# Recognition of BolA by a nanobody

A surface made of an acidic helix, a short loop and the edge of a β-sheet poses a mixed chemical problem: a partner must accommodate charged side chains and exposed backbone groups while displacing the water that solvates them. The DNA-binding transcriptional regulator BolA from Acidithiobacillaceae presented such a site. All structures and binding effects described here were predicted by computation, and none was measured experimentally.

Target sequence: MNQQVLEQLIEDALHPEFLEIKDRSKAHSSHEQSDGGGHYELRIVCHQFEGMAPLARHRLVNAATESVREKIHALAVKAYTPDEFAALNKPRTQRPTISLNTQ

Starting nanobody: QWQLVESGGGLVQAGGSLRLSCTASGFPEEPSREGWYRQTAGNEREWVAFIYENGKINYADSVKGRFTISRDNAKNTVYLQMNSLKPEDTAVYYCAAGVRVPGGDTIIAQPYWGQGTPVTVSS

Residues are numbered sequentially along each chain, without an antibody numbering scheme. In the starting model, the nanobody's CDR3 ran along the target strand from Glu17 to Lys22, while CDR1 and CDR2 met target Glu11, Asp12, His15 and Pro16. Each mutant was compared with its parent, the best design up to that point.

## Asn58Lys

Asn58Lys was predicted to bind more weakly and was discarded. The CDR2 asparagine had lain against target His15 and hydrogen-bonded to it. The longer, charged lysine may have fitted poorly there, but the mutant could not be placed reliably.

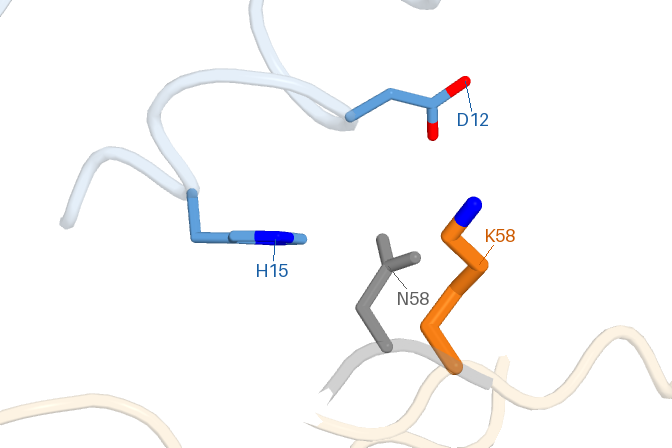
Asn58Lys, with the old side chain in gray, the new one in orange, and target Asp12 and His15 in blue. Only one of the repeated predictions is pictured each time, with dashes for its possible hydrogen bonds; only those that persist from model to model count as bonds in the text.

## Arg33Tyr/Thr106Leu

Arg33Tyr/Thr106Leu greatly underperformed in silico and was dropped. In CDR1, Arg33 had formed a salt bridge with target Glu11 and a hydrogen bond to the Pro16 backbone; in CDR3, Thr106 had hydrogen-bonded to target Gln3. Tyrosine lacks the charge and leucine the hydroxyl, so either could have contributed. No dependable binding geometry emerged.

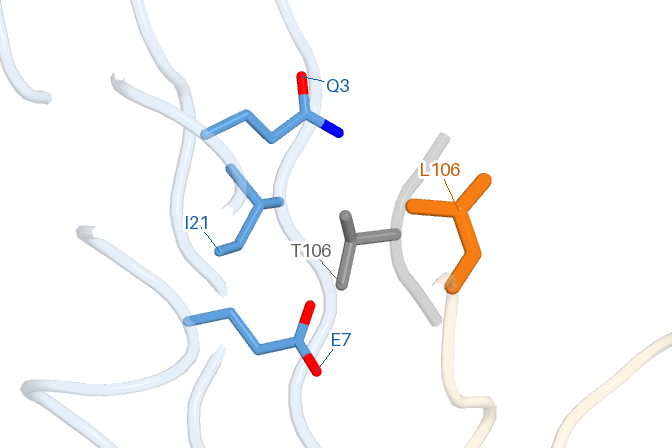
Thr106Leu, laid onto the parent's pose, beside target Gln3, Glu7 and Ile21.

## Asn58Tyr/Ile108Leu

For Asn58Tyr/Ile108Leu, predicted binding was far weaker, so the parent stood. A bulky ring replaced the amide bonded to target His15, and the CDR3 side chain resting on target Glu7 and Leu19 changed its branching. Either might have disturbed the fit, but the modelled complex was too uncertain to tell.

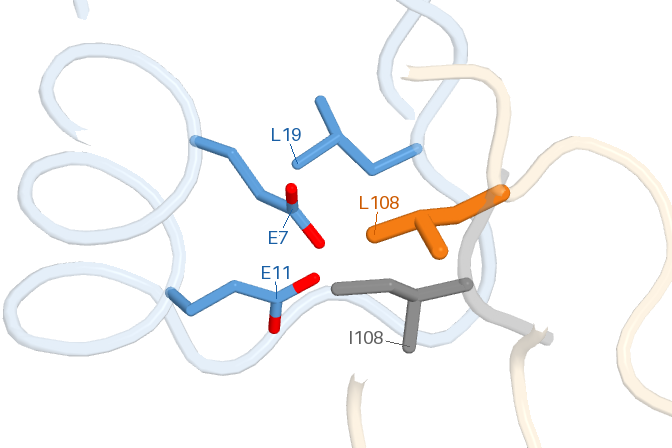
Ile108Leu with target Glu7, Glu11 and Leu19.

## Asp105Tyr

Asp105Tyr was predicted to destabilize the complex and was not retained. The CDR3 aspartate had rested against target Lys22. A large neutral ring may have suited that polar neighborhood less well, although its position could not be established.

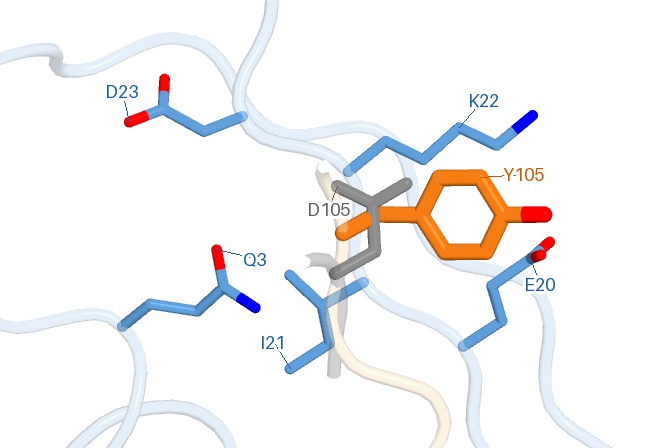
Asp105Tyr near target Gln3 and the stretch from Glu20 to Asp23.

## Pro111Asn

Pro111Asn was predicted to bind more tightly and became the parent. The CDR3 proline had made no consistent contact, whereas asparagine lay against target Glu17 and formed a main-chain hydrogen bond with it. Proline lacks a backbone NH and restricts chain geometry, so replacing it plausibly eased strand pairing.

The nanobody also shifted. Its Asp105 left target Lys22 and made backbone hydrogen bonds to Gln3 and Asp23, while its Thr106 lost contact with target Glu7 and backbone pairing with Ile21.

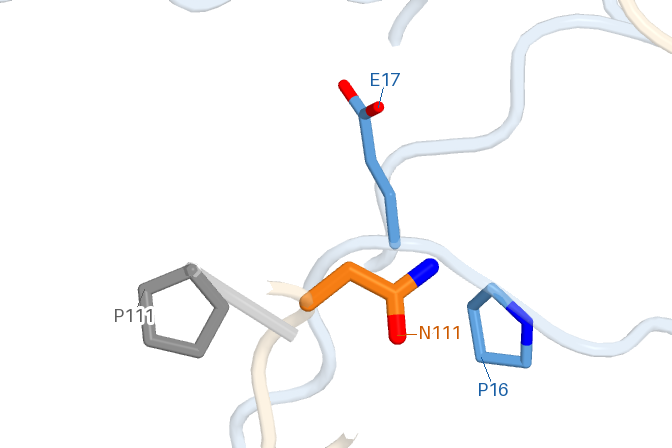
Pro111Asn beside target Pro16 and Glu17, with the old binder laid onto the new pose.

## Lys56Arg/Gly98Leu

Lys56Arg/Gly98Leu outperformed the parent in silico, and both mutations were carried forward. Arginine preserved the CDR2 salt bridge to target Asp12. In CDR3, leucine grazed target Glu11, Pro16 and Glu17, where glycine had made no lasting contact. Better ion-pair geometry or a stiffer loop could have helped, but the effects were not separated.

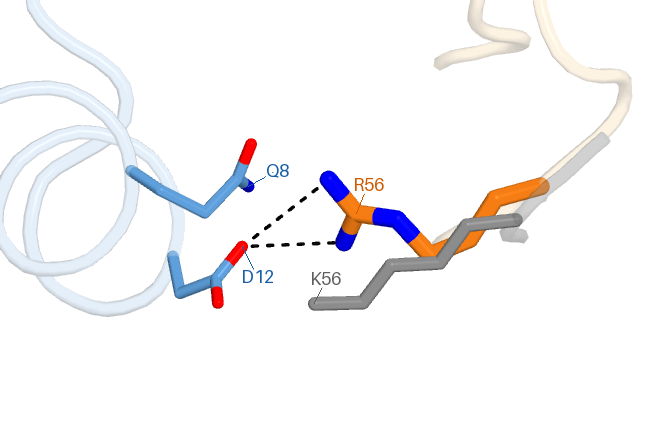
Lys56Arg with target Gln8 and Asp12.

## Arg33Tyr/Ile108Lys

Arg33Tyr/Ile108Lys was far inferior by the score and was rejected. It removed the arginine that held target Glu11 and Pro16, along with the isoleucine that in this parent lay across target Phe18 and Glu20. Both charge pairing and nonpolar packing may have suffered, although no trustworthy structure resulted.

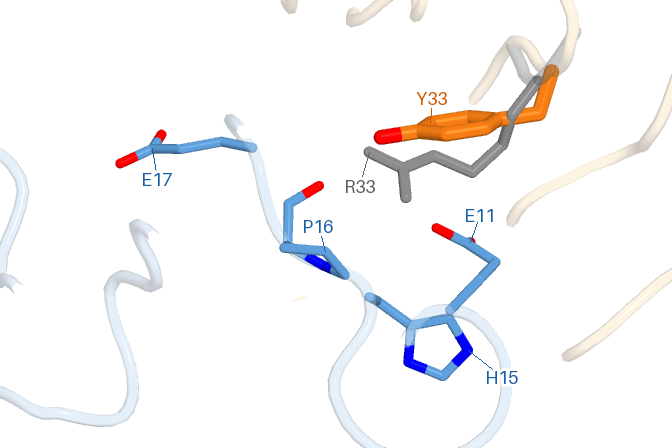
Arg33Tyr, overlaid on the parent's pose, with target Glu11, His15, Pro16 and Glu17.

## Arg33Met

Arg33Met alone was predicted to bind much more weakly and was discarded. Methionine offers a long, flexible chain but cannot reproduce arginine's salt bridge to target Glu11 or its hydrogen bond to Pro16. The mutant found no convincing placement, suggesting that the guanidinium group mattered.

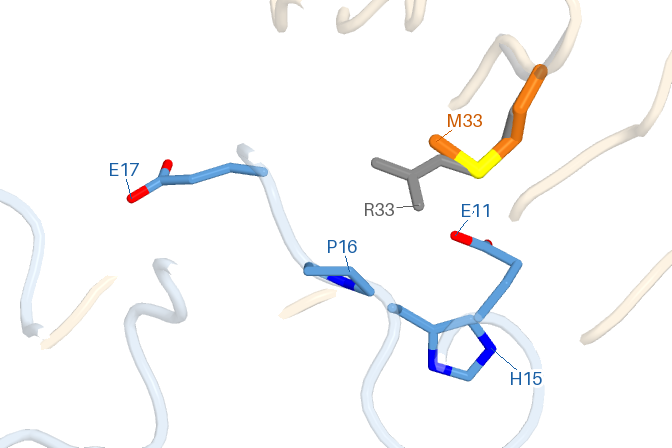
Arg33Met, overlaid on the parent's pose, near target Glu11, His15, Pro16 and Glu17.

## Asn58His/Asp105Gly

With Asn58His/Asp105Gly, predicted binding was weaker, and the parent remained. Histidine made fuller contact with target His15 than asparagine had, but glycine lost the backbone bonds to target Gln3 and Asp23. Binder Arg33 also lost its salt bridge to target Glu11. These losses apparently outweighed the added packing.

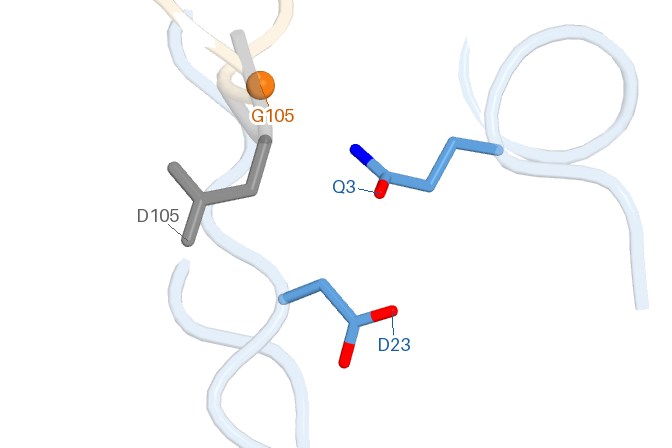
Asp105Gly with target Gln3 and Asp23.

## Gln110Tyr

Gln110Tyr left predicted binding essentially unchanged and was not adopted. Both side chains leaned from CDR3 onto target Phe18, and an aromatic partner for that ring brought no evident advantage.

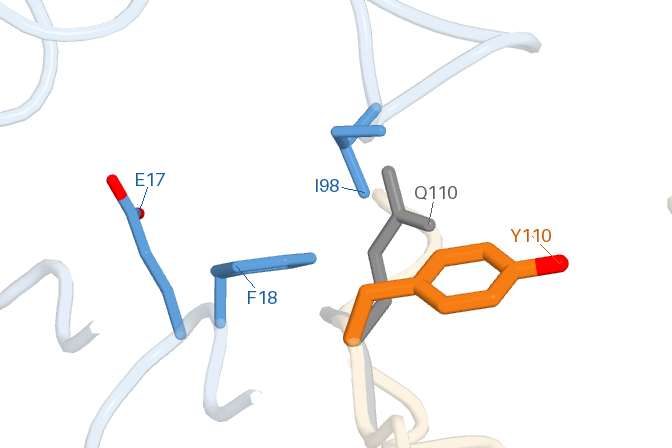
Gln110Tyr with target Glu17, Phe18 and Ile98.

## Asp105Tyr/Ile107Asn

Asp105Tyr/Ile107Asn underperformed in silico and was set aside. Tyrosine only brushed the target, forfeiting the backbone bonds to Gln3 and Asp23. In CDR3, Asn107 kept the main-chain bond with target Ile21 and hydrogen-bonded to Gln3, but lost isoleucine's packing against the target helix at Gln3, Gln4 and Glu7. Either loss could have been responsible.

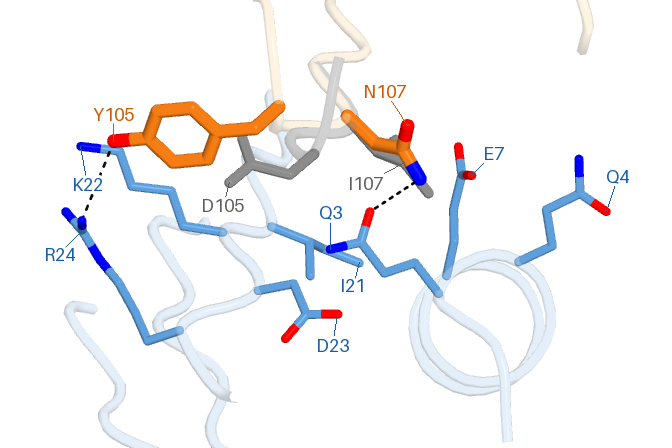
Ile107Asn and Asp105Tyr amid target Gln3, Gln4, Glu7 and Ile21 to Arg24.

## Arg56Pro/Asp105Phe

Arg56Pro/Asp105Phe was predicted to destabilize the complex severely, and neither mutation was kept. Phenylalanine retained the backbone bonds to target Gln3 and Asp23 and lay against Asp23 and Lys26. Proline, however, abolished the salt bridge to target Asp12, and binder Tyr52 lost its hydrogen bond to target Glu11. Disruption of CDR2 seemed the likelier cause, though it was not tested alone.

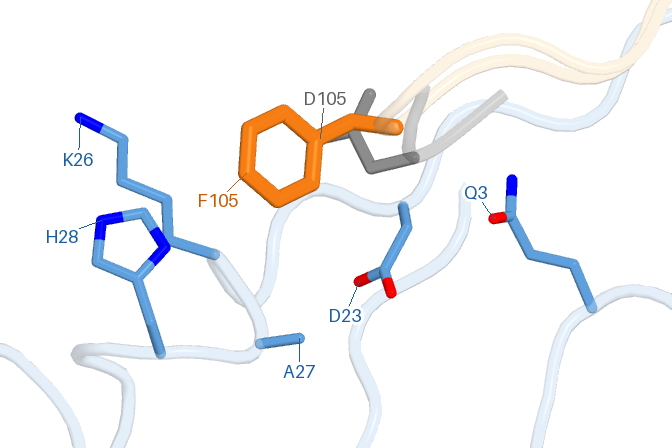
Asp105Phe near target Gln3, Asp23 and Lys26, with the old binder laid onto the new pose.

## Ile108Asp/Ala109Leu

With Ile108Asp/Ala109Leu, predicted binding was much weaker, and the mutant was dropped. Aspartate put a negative charge where isoleucine had covered target Phe18 and Glu20, inviting repulsion. Leucine added bulk at a CDR3 residue whose backbone paired with target Leu19. Without a reliable model of the complex, both explanations remained tentative.

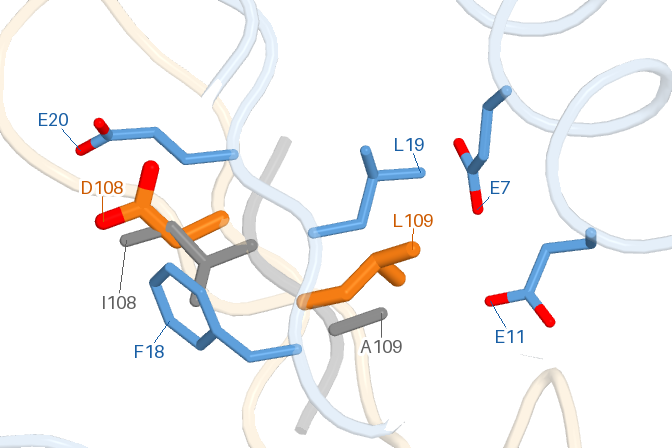
Ala109Leu and Ile108Asp with target Glu7, Glu11, Phe18, Leu19 and Glu20.

## Arg100Glu

The charge reversal Arg100Glu proved far inferior by the score and was rejected. The CDR3 arginine had formed a salt bridge with target Glu7. In the mutant, the nanobody docked differently, and its glutamate met target His58, Arg59 and Asn62. Repulsion from Glu7 probably disfavored the original arrangement, and a new salt bridge to Arg59 did not compensate.

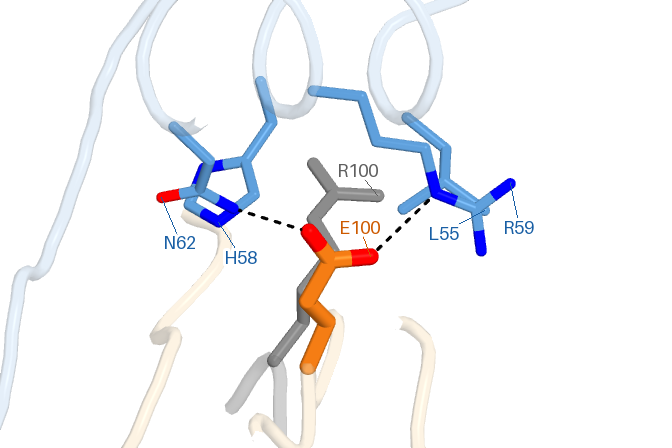
Arg100Glu with target Leu55, His58, Arg59 and Asn62, the old binder laid onto the new pose.

## Asn58Leu/Gln110Arg

Asn58Leu/Gln110Arg was predicted to stabilize the complex and became the parent. Leucine, like asparagine, only skimmed target His15, and arginine took over glutamine's contact with target Phe18. Extra positive charge may have suited the acidic surface, but the contacts did not explain the gain.

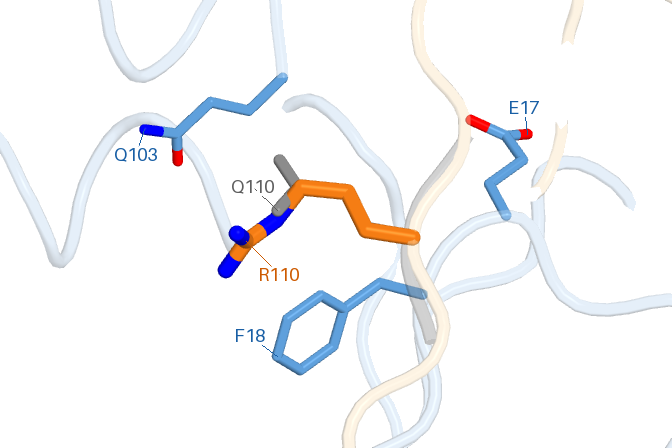
Gln110Arg with target Glu17, Phe18 and Gln103.

## Phe50Thr/Arg100His/Ala109Val/Asn111Gly

Phe50Thr/Arg100His/Ala109Val/Asn111Gly underperformed by a wide margin in silico and was discarded. Threonine scarcely reached target His15, on which the CDR2 phenylalanine had rested. Histidine replaced the salt bridge to target Glu7 with a hydrogen bond, and glycine kept the backbone bond to target Glu17 but lost the packing. Binder Arg33 and Tyr52 also lost hydrogen bonds. Valine's new contact with target Glu7 apparently could not offset these losses.

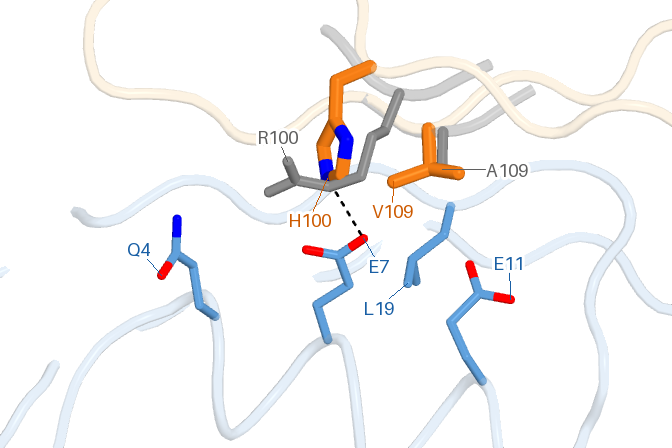
Ala109Val and Arg100His with target Gln4, Glu7, Glu11 and Leu19.

## Asp105Gly/Ala109Lys

Asp105Gly/Ala109Lys was predicted to bind far more weakly, leaving the parent in place. Lysine kept the backbone bond to target Leu19 and added a salt bridge to Glu7, although binder Arg100 no longer packed against that glutamate. Glycine lost the main-chain bond to target Asp23, perhaps because greater flexibility loosened this end of the paired strand.

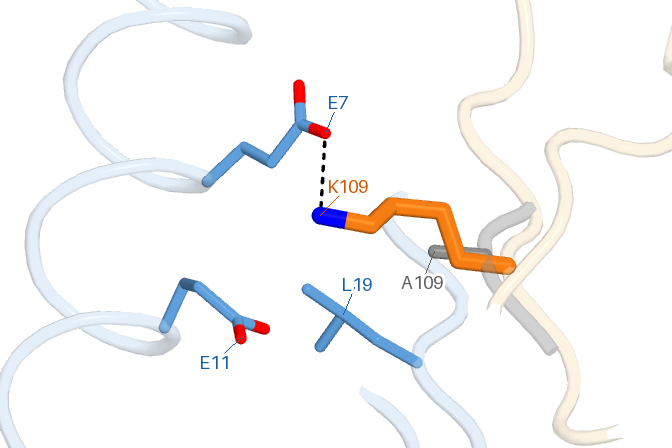
Ala109Lys with target Glu7, Glu11 and Leu19.

## Leu58Val/Val101Tyr/Pro102Glu/Ala109Lys

For Leu58Val/Val101Tyr/Pro102Glu/Ala109Lys, predicted binding was stronger, and all four mutations were retained. Where alanine had offered only a backbone bond, lysine also formed salt bridges with target Glu7 and Glu11 and lay against Leu19. In CDR3, Glu102 hydrogen-bonded to target Gln4, which proline had not engaged. Position 58 still only grazed target His15, and position 101 still made no persistent contact.

Binder Asp105 gained a salt bridge to target Arg24. The contrast with Asp105Gly/Ala109Lys suggested that glycine had been the liability there, but no mutant isolated the lysine's contribution.

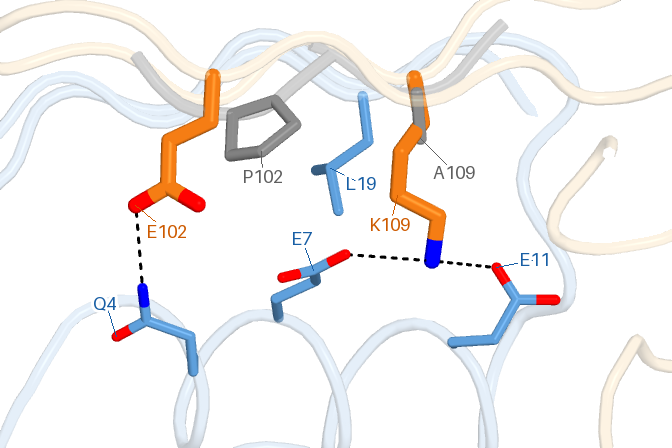
Ala109Lys and Pro102Glu with target Gln4, Glu7, Glu11 and Leu19.

## Arg33Val

Arg33Val was predicted to destabilize the complex greatly and was rejected. The short, uncharged valine hardly reached target Glu11, giving up both the salt bridge to it and the hydrogen bond to the target's Pro16 backbone. As with methionine and tyrosine, the missing guanidinium was the likely cost, even though the parent now had a second partner for Glu11 in its Lys109.

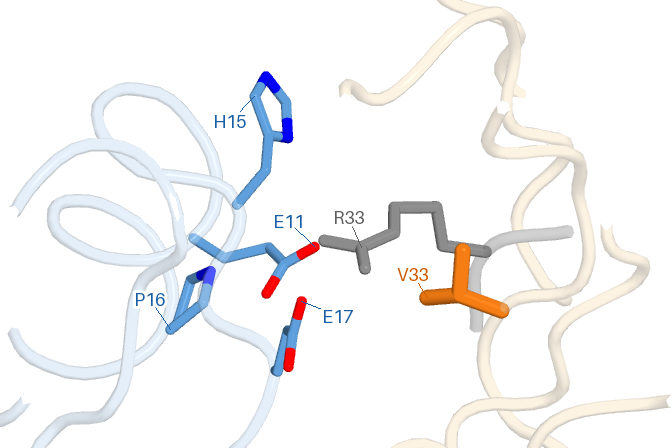
Arg33Val with target Glu11, His15, Pro16 and Glu17.

## The resulting nanobody

The Leu58Val/Val101Tyr/Pro102Glu/Ala109Lys mutant was the best overall, with a confidently modelled interface and far stronger predicted binding than the starting nanobody. Relative to that start, it carried Lys56Arg/Asn58Val/Gly98Leu/Val101Tyr/Pro102Glu/Ala109Lys/Gln110Arg/Pro111Asn.

Final sequence: QWQLVESGGGLVQAGGSLRLSCTASGFPEEPSREGWYRQTAGNEREWVAFIYENGRIVYADSVKGRFTISRDNAKNTVYLQMNSLKPEDTAVYYCAALVRYEGGDTIIKRNYWGQGTPVTVSS

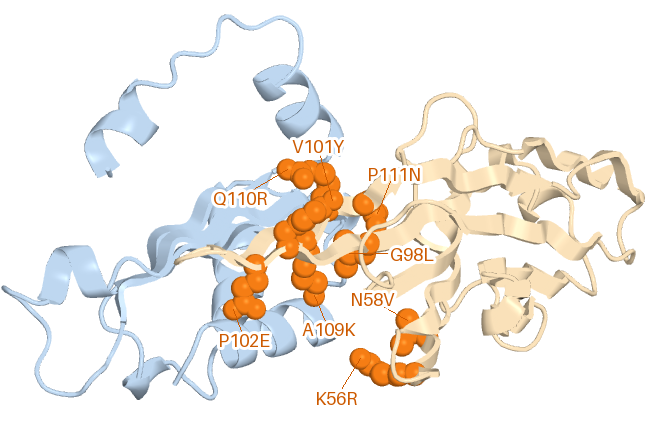
The whole final complex, with the target in pale blue, the nanobody in pale orange, and side chains that differ from the start as orange spheres.

## What this site asked of a binder

The predictions favored a CDR3 that extended the target's β-sheet, with the backbones of binder positions 105, 107, 109 and 111 paired to target Asp23, Ile21, Leu19 and Glu17, respectively. Along that strand they preferred aspartate at 105, isoleucines at 107 and 108 against the target's helix and Phe18, and asparagine over proline at 111.

They also favored long, positively charged side chains opposite the acidic helix: binder Arg33 for target Glu11, Arg56 for Asp12, Arg100 for Glu7, and Lys109 for both glutamates. Single mutations made the case clearest for Arg33 and Arg100. The binder's aromatic Trp47, Phe50 and Tyr52 gathered around target His15, while positions 58 and 110 tolerated several side chains.

The predictions argued against a neutral residue at binder position 33, an acid at 100 and tyrosine at 105. Less directly, since these came only in combined mutants, they also disfavored proline at 56, glycine at 105, and polar or charged replacements for the two isoleucines.